Mutating a minibinder against a helix-turn-helix regulator

The target is a bacterial helix-turn-helix transcriptional regulator, or possibly one domain of it: MARINAKALHEQAMRDDPEYRREYEALEEEYNLVEAMLDARQQAGLTQAQVAERMGVKQPVVAKMEGGKSNVSLDTLKRYAKATGTKIKVEFTRV

The starting binder has 89 residues: GEEEDEDDFDFDNLEELIEKIKELLERVKKKPPKKESERVKVELLERLFEADAKEFKKSDKDENEEDQKRRGRRFFIIYAMLADLLEEQ

Co-folded model of the target and the binder:
Amino acid sequence: MARINAKALHEQAMRDDPEYRREYEALEEEYNLVEAMLDARQQAGLTQAQVAERMGVKQPVVAKMEGGKSNVSLDTLKRYAKATGTKIKVEFTRV
Amino acid sequence: GEEEDEDDFDFDNLEELIEKIKELLERVKKKPPKKESERVKVELLERLFEADAKEFKKSDKDENEEDQKRRGRRFFIIYAMLADLLEEQ
Repeated sequence: MARINAKALHEQAMRDDPEYRREYEALEEEYNLVEAMLDARQQAGLTQAQVAERMGVKQPVVAKMEGGKSNVSLDTLKRYAKATGTKIKVEFTRV
Repeated sequence: GEEEDEDDFDFDNLEELIEKIKELLERVKKKPPKKESERVKVELLERLFEADAKEFKKSDKDENEEDQKRRGRRFFIIYAMLADLLEEQ
């Protein structure tokens, strides 16, 4: 069994293991979406309850979106953006 | 040296990896990230870890090699993201 520094192992896996890279990037993309939503709400100075009210949903719906606990549709994201006074900008970057 | 770096471990030893993840989660809980989104990331990773650990306990220990590697990959991703959060603080 070979023991290796975890950071080095991560970097090696990102280069050499397509399934590792795919799963890591998918989770990272999910987190980036959550981060963007939280930033939008924070910049608007709103609570989860206030966003939920503007969206016409119950607060747990917003809490689940912001906690990464639900599969958020594009329509739902648009409503979140409207509630926080933001717009969605999407880029597909080449890999 | 006979002392191993905390970040050195056997990637193929799932039980060791699980224990390392538990240690990182304890460290993060003692000093939570200041940024709300990073605190949410910790919660997301902890939930994924708990789900994967529960599935590991249910799994047939005679799983084929591919399934074992997939579990190790998933656990290590969680470890790597937690370690990255701790390093950036």

The site takes in the target's N-terminus, a helical stretch bearing Y20, Y24, L27, Y31 and L38, and a loop at G67 to K69. The binder meets it with its own N-terminal region and its second and third helices. Every structure and outcome here is a computational prediction, with nothing measured.

All mutations are in the binder. Each mutant is compared with the parent sequence, the best design so far, which stays in place unless binding is predicted to improve.

1. The first mutant combines E4L, E36R and E87K. E4 has no steady contact, while E36 and E87 form salt bridges with target R41 and K7. The set is predicted to impair binding. Both bridges become pairings of positive charges, so repulsion is a likely cause.

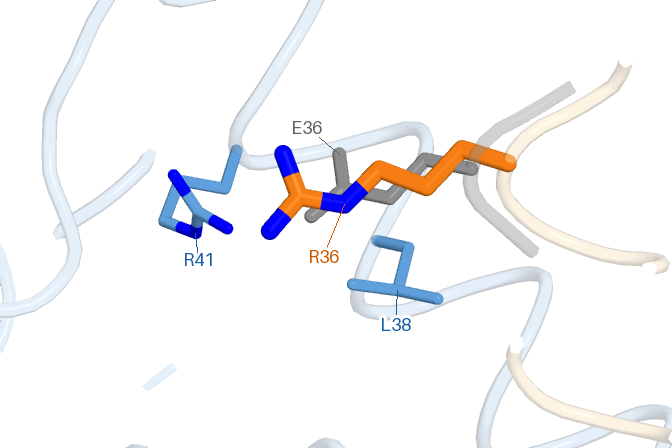
E36R near target L38 and R41, with the old side chain gray, the new one orange and target residues blue. In every panel, a dashed line is a polar contact in that particular model; only those that persist from model to model count as bonds in the text.

2. Next come F9Y, D10E, S37P and L45Y. F9 rests on target A6, S37 hydrogen-bonds to target Y31, and D10 and L45 only graze the surface. Together they are predicted to be harmful. The binder shifts, Y9 moves to target A13 and D17, and the other three make no steady contact. Proline lacks serine's hydroxyl and may also disturb the second helix.

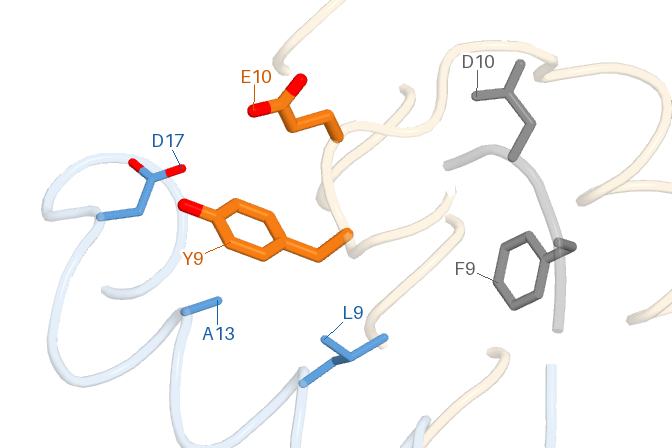
F9Y and D10E near target L9, A13 and D17, with the old binder laid onto the new pose.

3. E4W, L44R and E87D replace a free glutamate, a leucine brushing target G67 and G68, and the partner of target K7. This mutant is predicted to be harmless. R44 pairs with target E30, perhaps offsetting the bridges to target K7 and R3 that disappear in the shifted pose.

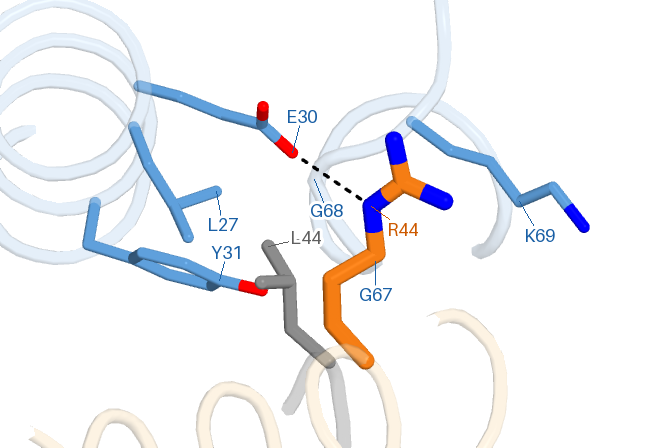
L44R with target E30, Y31 and G67 to K69.

4. F9W, V40Y and M81V alter three hydrophobic contacts: F9 on target A6, V40 on target L38 and G67, and M81 on target Y24, L27 and E28. They are predicted to impair binding. The binder moves, and although both new aromatics find contacts, the short V81 hardly reaches the target, plausibly leaving that patch underfilled.

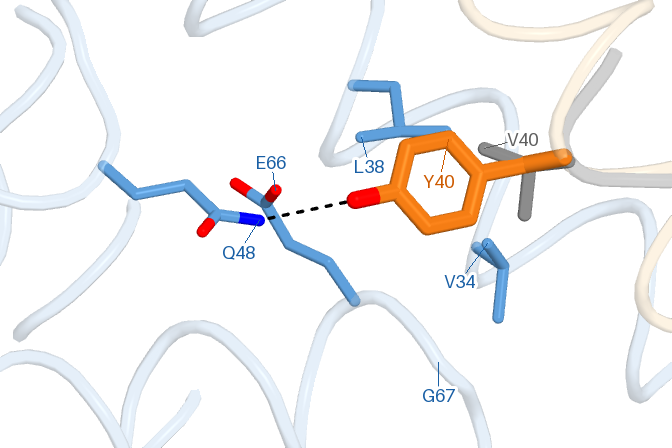
V40Y among target V34, L38, E66 and G67.

5. D7M, D8A and R47N change residues that hydrogen-bond to the target backbone, at A6, at R3 and N5, and at G67, respectively. The combination is predicted to be harmless. Those bonds vanish as the pose shifts, suggesting they are dispensable here. Removing R47's positive charge from beside target K69 may compensate.

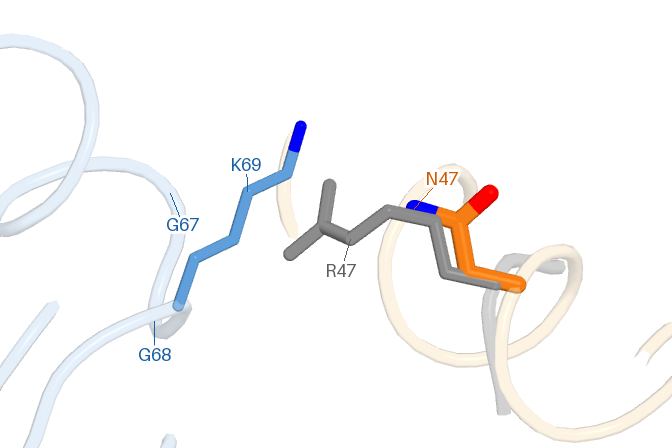
R47N beside target G67, G68 and K69.

6. This mutant carries S37G, L45F, L48Q and I77V. S37 bonds to target Y31, L45 and L48 lie by target L27, and I77 sits on target Y20, E23 and Y24. It is predicted to be harmful. V77 keeps its partners and F45 reaches target Y31, but G37 loses the hydrogen bond and Q48 makes no steady contact. Glycine may also loosen the helix.

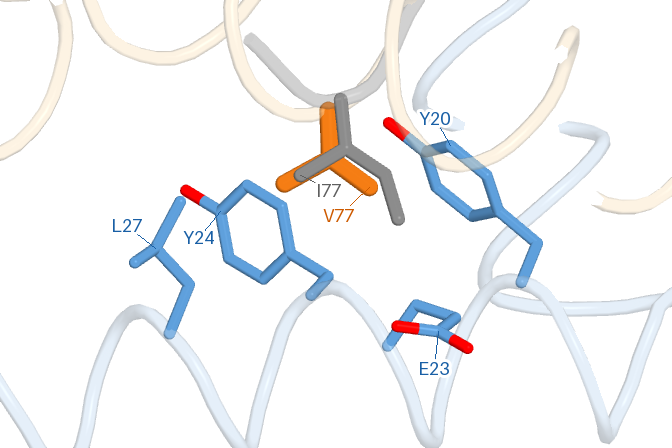
I77V against target Y20, E23, Y24 and L27.

7. R73A, F76Y and M81I all fall in the third helix. R73 pairs with target E19, F76 nestles among target A6, L9, H10 and Y20, and M81 covers target Y24, L27 and E28. The trio is predicted to impair binding severely. No reliable pose emerges, so the damage cannot be traced to particular contacts.

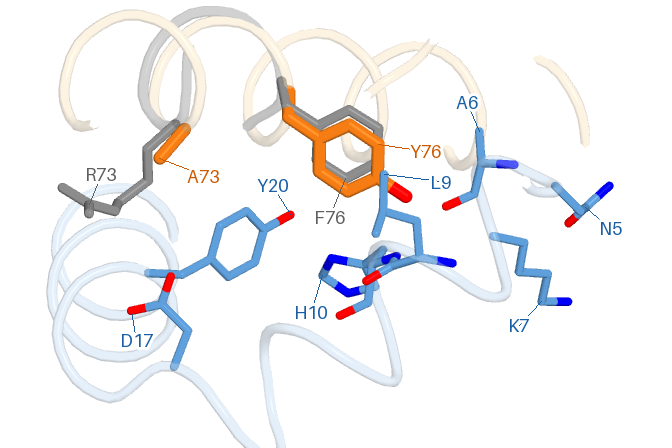
F76Y and R73A near target L9, H10 and Y20, with the mutant laid onto the earlier pose.

8. F11L, L45A, R73M and I77V change residues touching target L9, L27, E19 and Y24, respectively. The result is predicted to be very harmful. M73 cannot form the salt bridge, A45 loses contact, and binder R47 lets go of target G67. Several small losses may add up, though they do not clearly explain so large a drop.

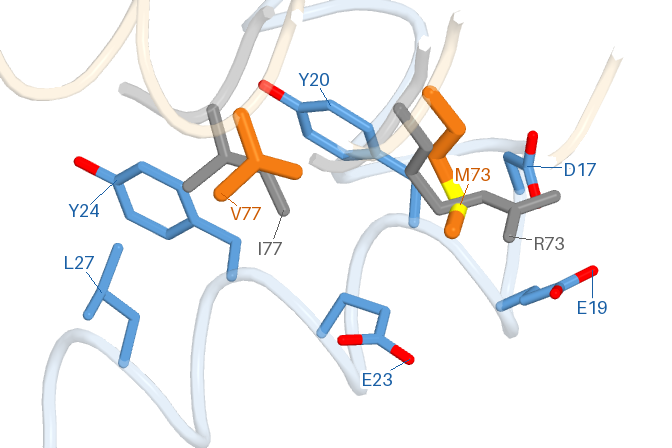
R73M and I77V facing target E19, Y20, E23 and Y24.

9. E4A, E36L and I77G replace the free E4, the partner of target R41, and the isoleucine on target Y20, E23 and Y24. They are predicted to impair binding greatly. The model finds no convincing placement. Losing a charge pair and an entire packing side chain could account for that.

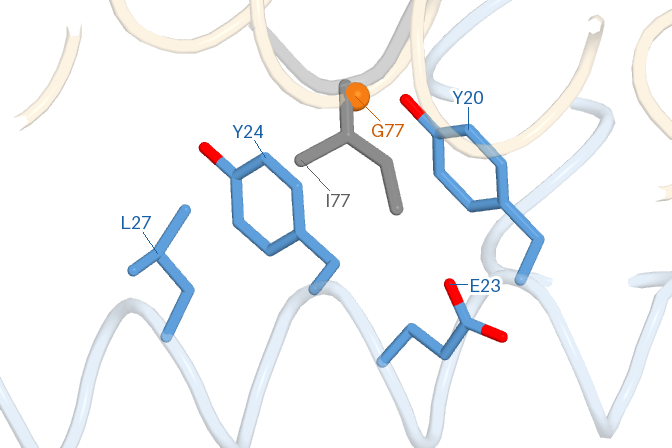
I77G near target Y20, E23, Y24 and L27, with the mutant laid onto the earlier pose.

10. E4W, F9M, A80I and E87N are tried together. E4 is free, F9 touches target A6, A80 touches target H10, and E87 pairs with target K7. This set is predicted to be helpful, and all four mutations enter the parent sequence. I80 spans target A6 and H10, and M9 forms a backbone hydrogen bond with target I4, while W4 and N87 have no steady partners. Fuller packing and backbone pairing may outweigh the lost bridge.

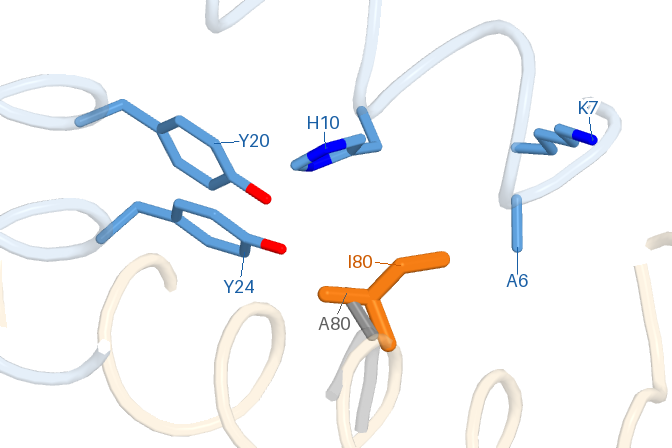
A80I beside target A6, K7 and H10.

11. E36S, R73Y and F76V remove the bridges to target R41 and E19 and the ring among target A6, L9, H10 and Y20. The mutant is predicted to impair binding. Y73 hydrogen-bonds to target D17, but S36 only skims the surface and V76 retains just target L9, probably being too small for the pocket.

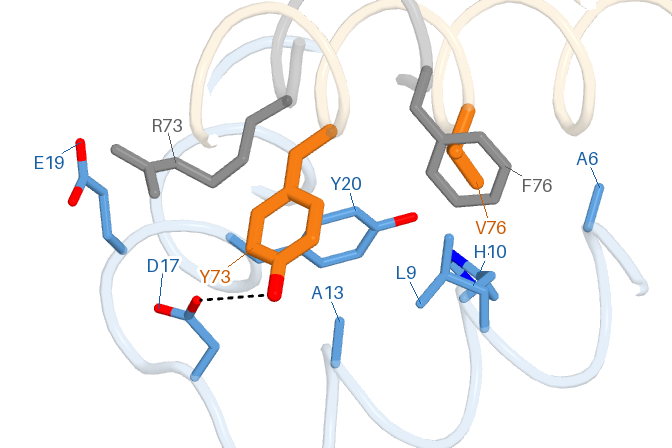
R73Y and F76V with target L9, H10, D17 and Y20.

12. In D8E, L44V, L48D and I77V, the old residues lie along the target's N-terminus, near its E30, on its L27, and on its Y20, E23 and Y24, in that order. These swaps are predicted to be harmless. V44 meets target Y31, D48 pairs with target K69, and V77 holds both target Y20 and Y24. Valine thus seems tolerable at 77, at least in this company.

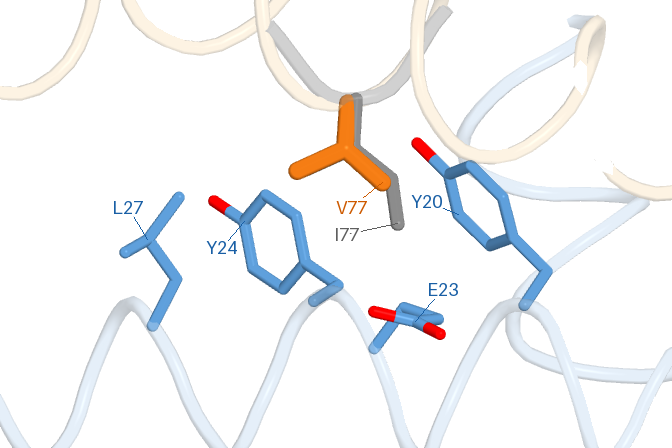
I77V with target Y20, E23, Y24 and L27.

13. D8Q, E36R, R47L and F76Y affect hydrogen bonds to the target's N-terminus and G68, the bridge to its R41, and the pocket by its H10. Together they are predicted to be highly harmful. The binder shifts, R36 faces the like-charged target R41, and Y76 keeps only target Y20. The added hydroxyl may fit poorly where phenylalanine was snug.

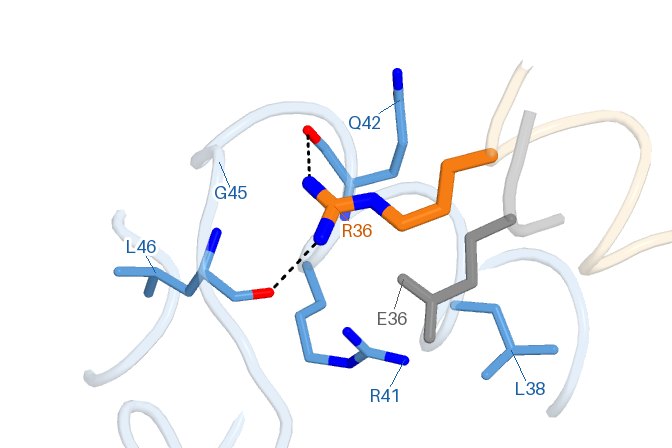
E36R near target L38, R41 and Q42.

14. F11D and V40A come with E66M and Q89S. F11 lies on target I4, A6 and L9, V40 lies on target V34, L38 and G67, and the other two have no steady contacts. The mutant is predicted to impair binding. In the altered pose, D11 disengages and A40 scarcely reaches its neighbors, so reduced hydrophobic packing is a likely contributor.

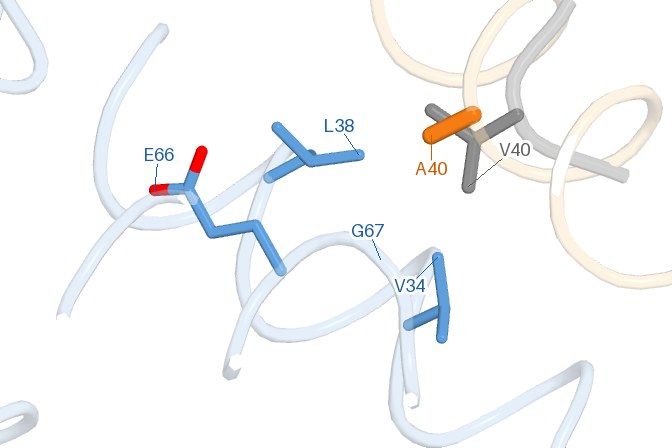
V40A opposite target V34, L38, E66 and G67.

15. E36P, L44N, L45Y and R70W replace the partner of target R41 and three residues lightly touching target E30, L27 and E23. They are predicted to be very harmful. N44 and Y45 both reach target Y31, and W70 bonds to target E23. These gains apparently cannot offset the lost bridge and possible helix distortion from proline.

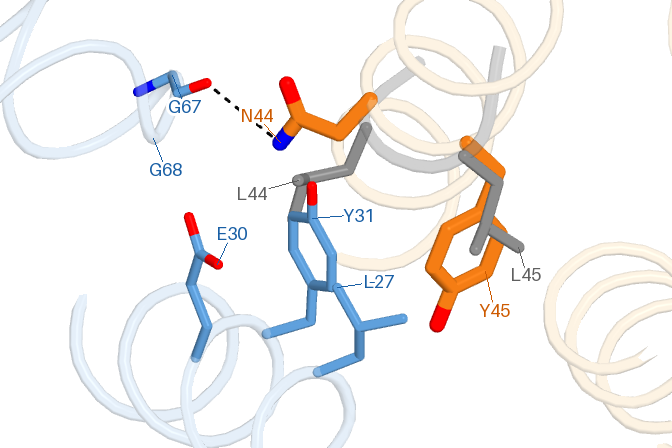
L44N and L45Y near target L27, Y31 and G67.

16. D8Q and F11E change contacts with the target's N-terminal residues, while R73H and I80Y change those with its E19 and H10. The combination is predicted to be harmless. Q8 and E11 disengage as the binder moves, but binder W4 takes over at target I4, A6 and L9. H73 bonds to target D17 and Y80 reaches target K7 and Y24, which may also compensate.

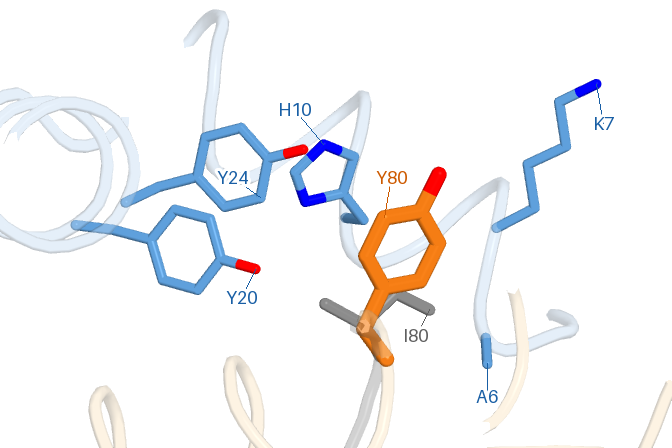
I80Y among target K7, H10 and Y24.

17. L48K, R73Y and M81F replace the leucine on target L27, the arginine paired with target E19, and the methionine on target Y24, L27 and E28. They are predicted to improve binding, and all three join the parent sequence. K48 keeps target L27 while bridging to target E30, Y73 bonds to target D17, and F81 extends to target Y31. Each seems to preserve packing while adding a partner. R73Y also appeared in mutant 11, so its companions evidently matter.

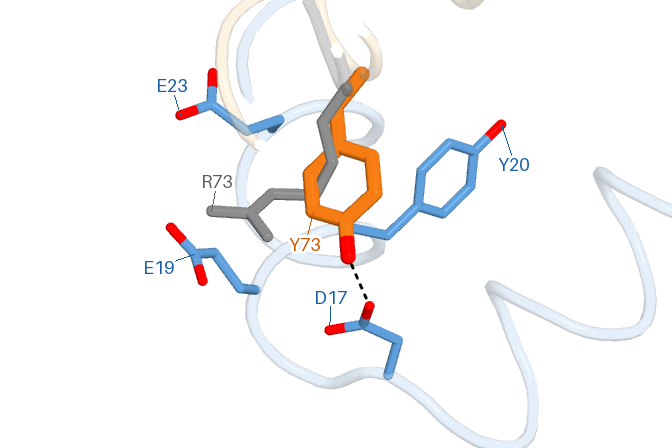
R73Y beside target D17, E19 and Y20.

18. Y73F, R74N and F81Y alter the hydrogen bond to target D17, a salt bridge to target E23, and the ring on target Y24, L27, E28 and Y31. This mutant is predicted to impair binding sharply. The first two interactions disappear, as does binder K48's bridge to target E30. Y81 bonds to target E28 but leaves L27, so lost polar pairs and poorer packing may share the blame.

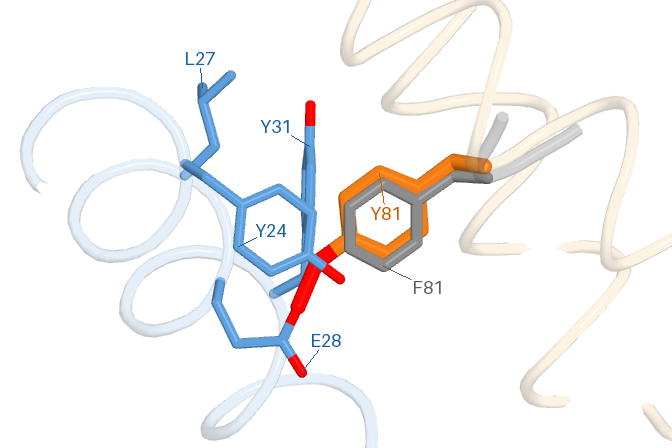
F81Y with target Y24, L27, E28 and Y31.

19. E16M, E36N, R47H and F81E replace the partners of target R3, R41 and the G67–G68 backbone, plus the ring on target Y24 and Y31. The set is predicted to be severely harmful. Both salt bridges and the backbone bonds go. E81 bonds to target Y24 but puts a negative charge beside target E28, probably a poor fit for this greasy patch.

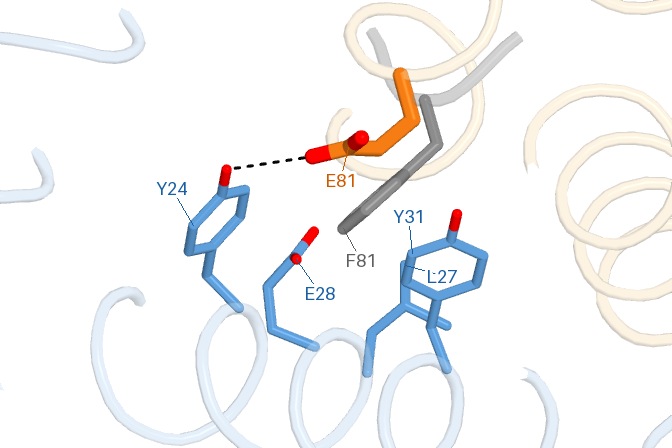
F81E near target Y24, L27, E28 and Y31.

The best design is mutant 17, which carries E4W, F9M, L48K, R73Y, A80I, M81F and E87N and is predicted to bind far better than the start: GEEWDEDDMDFDNLEELIEKIKELLERVKKKPPKKESERVKVELLERKFEADAKEFKKSDKDENEEDQKRRGYRFFIIYIFLADLLNEQ

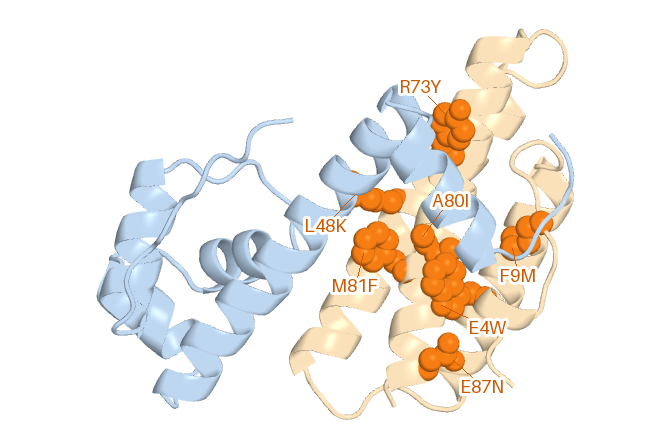
The final complex, with the target pale blue, the binder pale orange and the side chains that differ from the start as orange spheres.

Because mutations always came in groups, advice on any one position is an inference. The predictions favor a hydrophobic face on the binder's third helix: phenylalanine at 76 against target A6, L9, H10 and Y20, a branched side chain at 77 on target Y20 and Y24, a larger one such as isoleucine at 80 on target H10, and phenylalanine at 81 across target Y24, L27 and Y31. On the second helix, they favor valine at 40 against target V34 and L38.

Around this core, the favored design has complementary polar partners: glutamate at 36 for target R41, lysine at 48 for target E30, tyrosine at 73 for target D17, and arginine at 74 for target E23. The binder's N-terminal loop appears more forgiving. The predictions argue against replacing E36 or F76, since every mutant that did so fared worse, and against small or acidic side chains at 81 and glycine or proline in the contacting helices.